# Shaping an antibody interface against a DUF448 protein

The target, a DUF448 domain-containing protein from Actinomycetes: MFKGAKMGAIRRCLGCRESDAVENLLRCVAKENRVVVDGKAKETGRGAWVHLNFECLSLSLTRRAWSRALKQGSQLDCSELNDLSRSPDLAKNRLNG

The starting antibody Fv: VH: EVQLVESGGGLVQPGGSLRLSCATSGFKFGDYAMSWVRQPPGKALEWLGFIRKEDNEFTTEYSASVKGRFSISRDNSQSILYLQMNTLRAEDSATYYCAREGRSLRRAQYWGQGTSVTVSS VL: DIVMTQSPSSLAVSAGEKVTMSCKSSQSLDKGILPSLTLAWYQQKPGQSPKLLIYWTFRPRSGVPDRFTGSGSGTDFTLTINGVQAEDLAVYYCKQVRGGQTFGGGTKLELK

Antibody residues carry the label VH or VL, and numbering is sequential along each chain. All structures and binding effects here were computed, and none was tested by experiment.

In the starting model, CDR-H3 lay against target N24, H51, L52 and L95. CDR-L2 met target V22 to L26 and K40, CDR-L1 touched target L84, and CDR-L3 paired with target D89. CDR-H2 reached the target's C-terminal tail.

## Around target E23 and the two termini

The first variant changed Q to D at VH position 109 and S to D at VL position 62. The glutamine had hydrogen-bonded to target N24, and the serine to target K6, G8 and E23. The modelled interaction was about the same, so the starting design stayed. VH D109 made no steady contact, while VL D62 kept the bond to target G8 but brought a like charge near E23. Neither original side chain appeared essential.

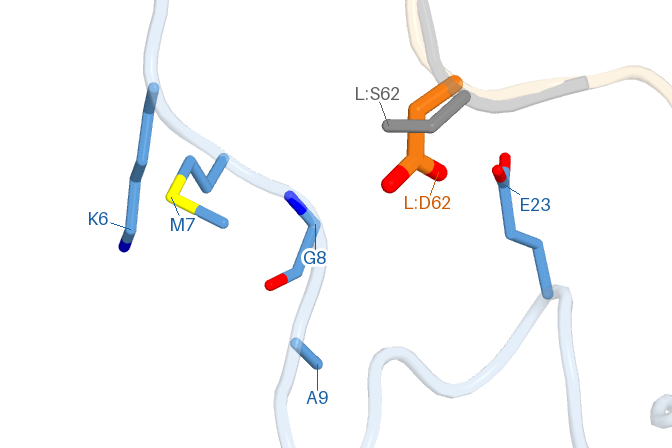
S to D at VL position 62 near target K6, G8 and E23, with the old side chain gray, the new one orange and target residues blue. Throughout, dashed lines are the polar contacts of just the one model drawn; the discussion ignores those that don't recur across predictions.

Next came R to Q at VH position 52 and, in VL, F to W at position 58, R to Q at 59 and R to A at 61. VH R52 had touched target N93, and VL F58 and R59 had rested on target K40. VL R59 also bonded to the backbone of target V22 and L25, and VL R61 formed a salt bridge with target E23. The modelled interaction became far weaker, with no reliable pose. Losing the arginines' polar contacts or enlarging the ring could have been responsible.

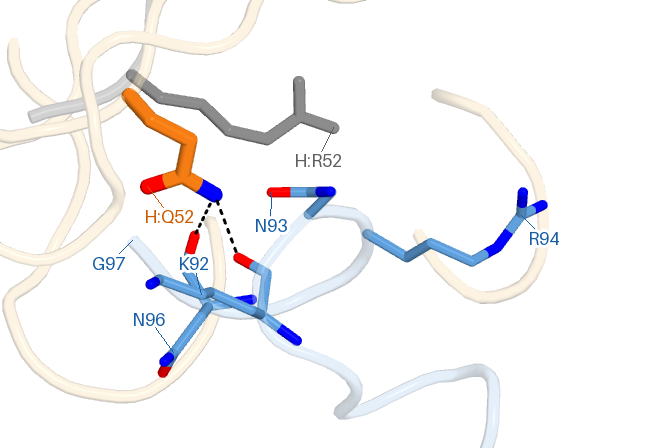
R to Q at VH position 52, near target N93 and G97.

Another variant paired A to Y at VH position 33, which had grazed target G97, with S to A at VL position 62, the partner of target K6, G8 and E23. This greatly weakened the modelled interaction and left the pose uncertain. Since the serine had already proved replaceable, crowding by the tyrosine was a plausible cause.

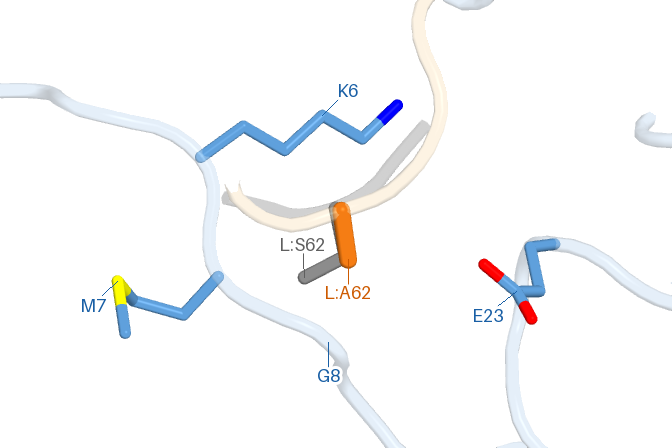
S to A at VL position 62, near target K6, G8 and E23.

K to E at VH position 53 came with R to K at VL position 61. The old residues had contacted target G97 and E23, respectively. The modelled interaction was much weaker, and no trustworthy pose emerged. Glutamate may have been repelled by the target's terminal carboxylate, though the VL mutation could also have contributed.

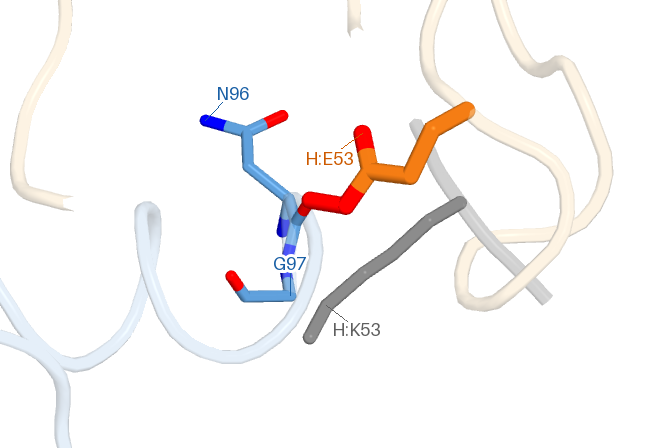
K to E at VH position 53, beside target N96 and G97.

The next mutations were N to R at VH position 56, which had skimmed target E55, N96 and G97, and S to F at VL position 62, again replacing the hydrogen-bonding serine. The modelled interaction held roughly steady, and neither was kept. VH R56 only brushed target N96, while VL F62 lay against target A5 and G8, perhaps trading hydrogen bonds for comparable packing.

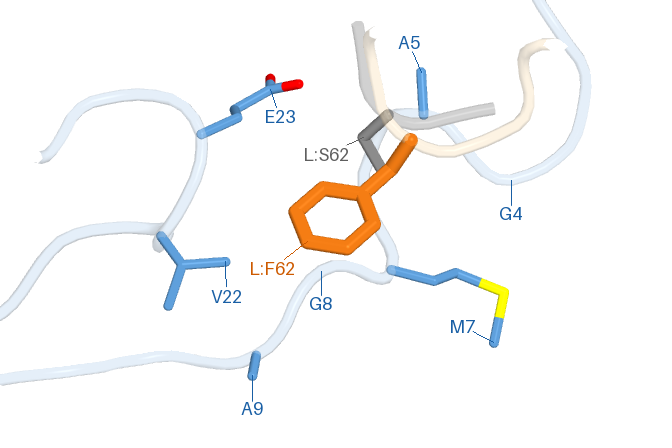
S to F at VL position 62, near target A5, G8 and E23.

## CDR-H3 and the surface around target N24 and L52

One variant made three VH mutations: D to T at position 31, K to M at 53 and R to Y at 107. The aspartate had no stable contact, the lysine touched target G97, and the arginine hydrogen-bonded to target N24 and the E23 backbone. The modelled interaction got weaker. None of the replacements held a contact, and VL Y55 lost its bond to target E23. Tyrosine probably could not reproduce the bonding of arginine's flexible, branched tip, although that mutation was not isolated.

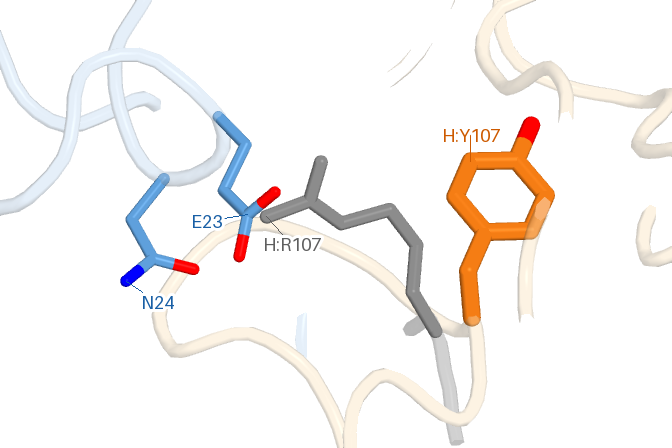
R to Y at VH position 107, beside target E23 and N24.

Y to F at VH position 32 was combined with L to T at VH position 105. The tyrosine had no regular partner, whereas the leucine nestled against target L52 and L95 and shared a backbone hydrogen bond with L52. The modelled interaction weakened sharply, leaving no dependable pose. Small, polar threonine likely covered this hydrophobic patch poorly.

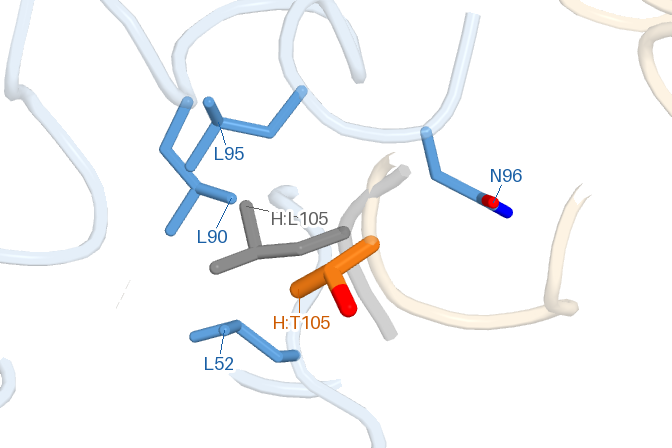
L to T at VH position 105, near target L52, L90 and L95.

Still on the starting design, a variant changed R to K at VH position 103 and L to Q at VL position 34. The arginine had formed a salt bridge with target E18 and touched H51, and the leucine had met target L84. The modelled interaction got stronger, making this the best design so far. VH K103 kept the old contacts, reached target N96 and bonded through its backbone to N53, while VL Q34 disengaged. The pose shifted, bringing VL P35 against target G39, so the gain may have come from a better overall seating.

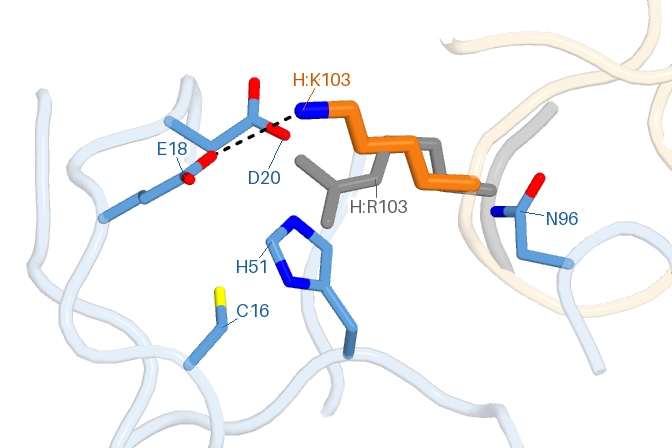
R to K at VH position 103, near target E18, H51 and N96.

On that background came R to K at VH position 106, Q to M at VH position 109 and S to D at VL position 62. The arginine now only grazed target N93, the glutamine bonded to target N24, and the serine to target K6 and E23. A far weaker modelled interaction followed, without a credible pose. The other two positions had tolerated mutation earlier, which cast suspicion on losing VH R106, but its faint contact did not explain the result.

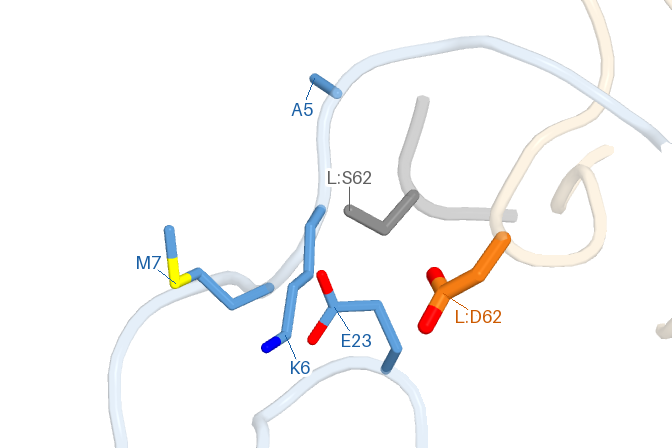
S to D at VL position 62, near target K6 and E23.

The next variant carried S to Y at VH position 104, K to N at VL position 31 and F to V at VL position 58. The serine had bonded to the backbone of target N24 and L52, the lysine brushed target S87, and the phenylalanine covered target G39 and K40. The modelled interaction strengthened, and all three mutations were carried forward. In a newly shifted pose, VH Y104 spread across target N24, H51, L52 and N53. VL N31 met target D89, and VL V58 retained its predecessor's contacts. Broader packing may have outweighed the loss of the salt bridge from VH K103 to target E18.

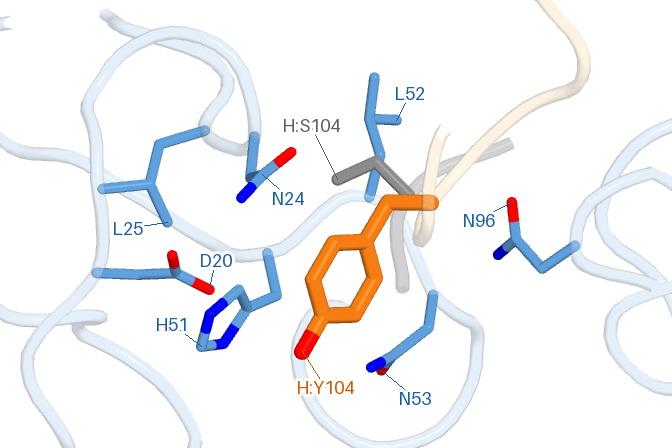
S to Y at VH position 104, among target N24, H51, L52 and N53.

## The VL loops and the target's C-terminal stretch

In VL, D to F at position 30 accompanied R to F at position 98. The aspartate had no lasting contact, while the arginine formed a salt bridge with target D89. The modelled interaction became much weaker. VL F30 remained unengaged, and VL F98 preserved only a backbone hydrogen bond to target R94. The missing charge pair was the likeliest cause.

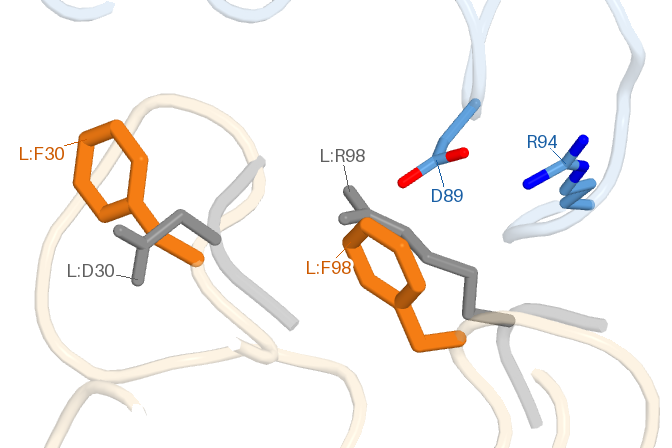
R to F at VL position 98 and D to F at VL position 30, with target D89 and R94.

Another variant introduced R to F at VH position 106, L to F at VL position 37 and W to Y at VL position 56. The arginine had bonded to the backbone of target R94 and L95, the leucine touched target L52 and L84, and the tryptophan spanned target L25, L26 and L52. The result was a weaker modelled interaction. Both phenylalanines gained neighbours, but VH F106 lost the bond to target R94, and VL Y56 reached only target L52. The extra packing apparently did not repay these losses.

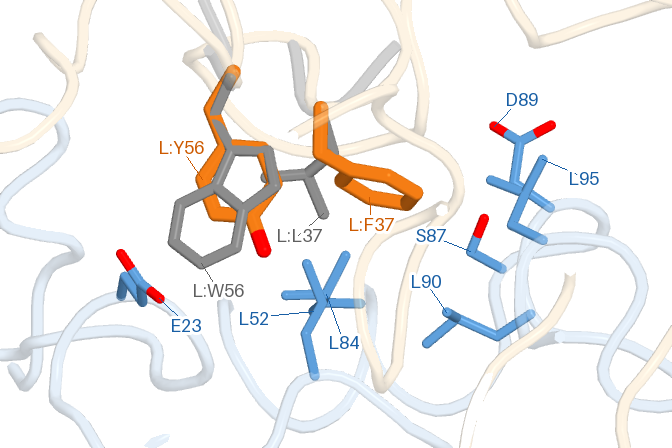
L to F at VL position 37 and W to Y at VL position 56, near target L52, L84 and L95.

R to A at VH position 107 was tried with G to P at VL position 32 and V to W at VL position 58. The arginine had bonded to target E23 and N24, the glycine skimmed target E80 and D83, and the valine sat on target G39 and K40. The modelled interaction was far weaker, and the pose was unresolved. Lost hydrogen bonds, a stiffened loop and an oversized ring were all possible causes.

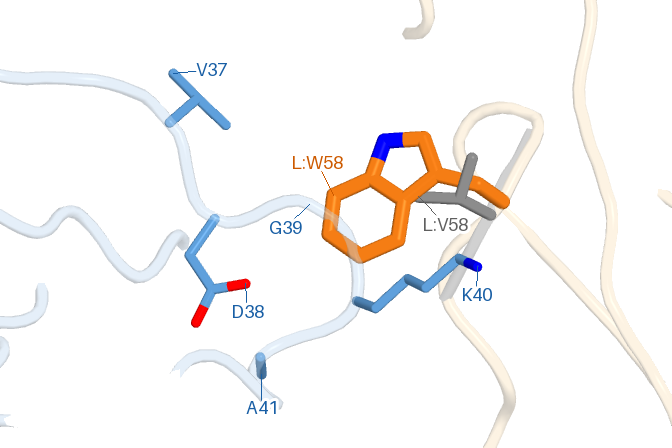
V to W at VL position 58, overlaid on the earlier design's pose near target G39 and K40.

A further variant combined N to Y at VH position 56 with three VL mutations: N to H at position 31, R to Q at 59 and R to A at 61. VH N56 had lightly touched target N96 and G97, and VL N31 met target D89. VL R59 bonded to the backbone of target V22, L25 and G39, while VL R61 no longer had a steady partner. The modelled interaction weakened greatly. VH Y56 engaged the target's tail and VL H31 moved to target L95, but VL Q59 bonded only to target A41. Shorter, neutral glutamine probably could not bridge the backbone groups that arginine had linked.

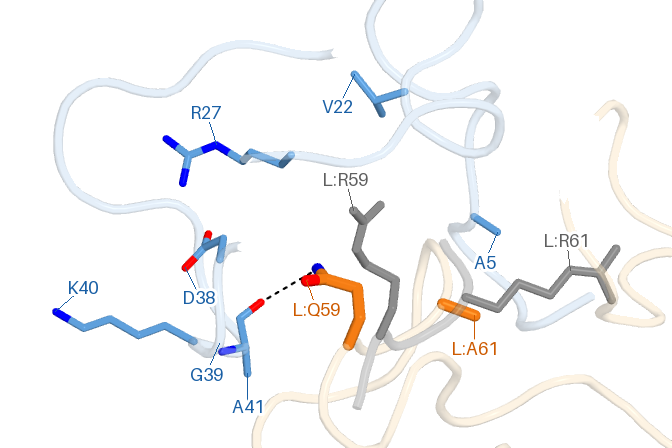
R to Q at VL position 59 and R to A at VL position 61, near target V22, G39 and A41.

N to Y at VH position 56 was then joined by R to G at VH position 52, Y to F at VH position 110 and T to I at VL position 38. The asparagine had grazed target N96 and G97, and the arginine rested on G97. VH Y110 had no stable contact, and the threonine lay just within reach of target D89 and L95. The modelled interaction grew stronger, and these mutations were kept. VH Y56 lay along target N93, N96 and G97, VH F50 reached target G97, and VL I38 pressed against target D89. Removing the arginine may have made room for the aromatic rings, though no mutation was tested alone.

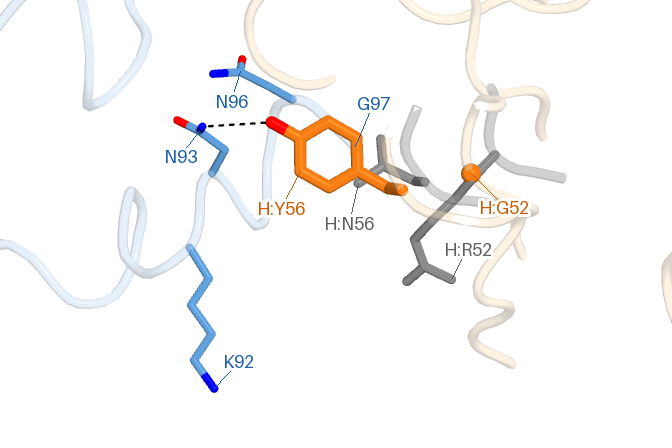
N to Y at VH position 56 and R to G at VH position 52, near target N93, N96 and G97.

## The whole interface

That variant was the best overall, with a confidently predicted interface and a far stronger modelled interaction than the starting design.

Its sequence: VH: EVQLVESGGGLVQPGGSLRLSCATSGFKFGDYAMSWVRQPPGKALEWLGFIGKEDYEFTTEYSASVKGRFSISRDNSQSILYLQMNTLRAEDSATYYCAREGKYLRRAQFWGQGTSVTVSS VL: DIVMTQSPSSLAVSAGEKVTMSCKSSQSLDNGIQPSLILAWYQQKPGQSPKLLIYWTVRPRSGVPDRFTGSGSGTDFTLTINGVQAEDLAVYYCKQVRGGQTFGGGTKLELK

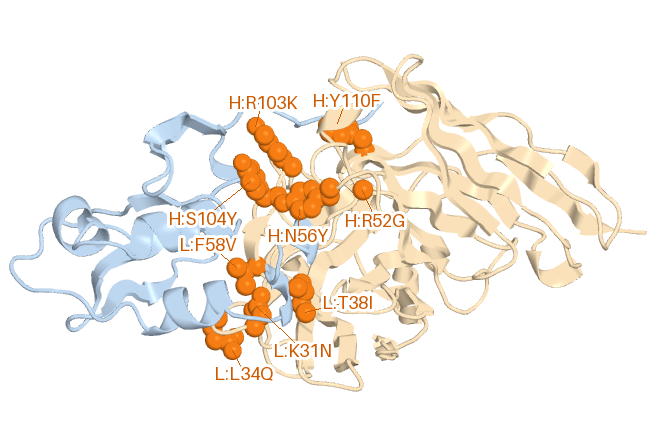
The final complex, with the target pale blue, the antibody pale orange and side chains that differ from the start as orange spheres.

Because mutations came in groups, the preferences at single positions remained inferences. The predictions favored a hydrophobic centre, with VH L105 and VL W56 against target L52. Around it they favored arginines with specific partners: VH R107 at target E23 and N24, VH R106 at the target R94 backbone, VL R59 at the backbone of target V22, L25 and G39, and VL R98 at target D89. They also favored designs with broad aromatic surfaces at VH 104, beside target H51, and at VH 56, along the tail.

The predictions argued against replacing those arginines, shrinking the hydrophobic centre, placing an acid at VH 53, or putting tryptophan at VL 58, where valine sufficed. Added packing was favored only in designs that kept those arginines in place.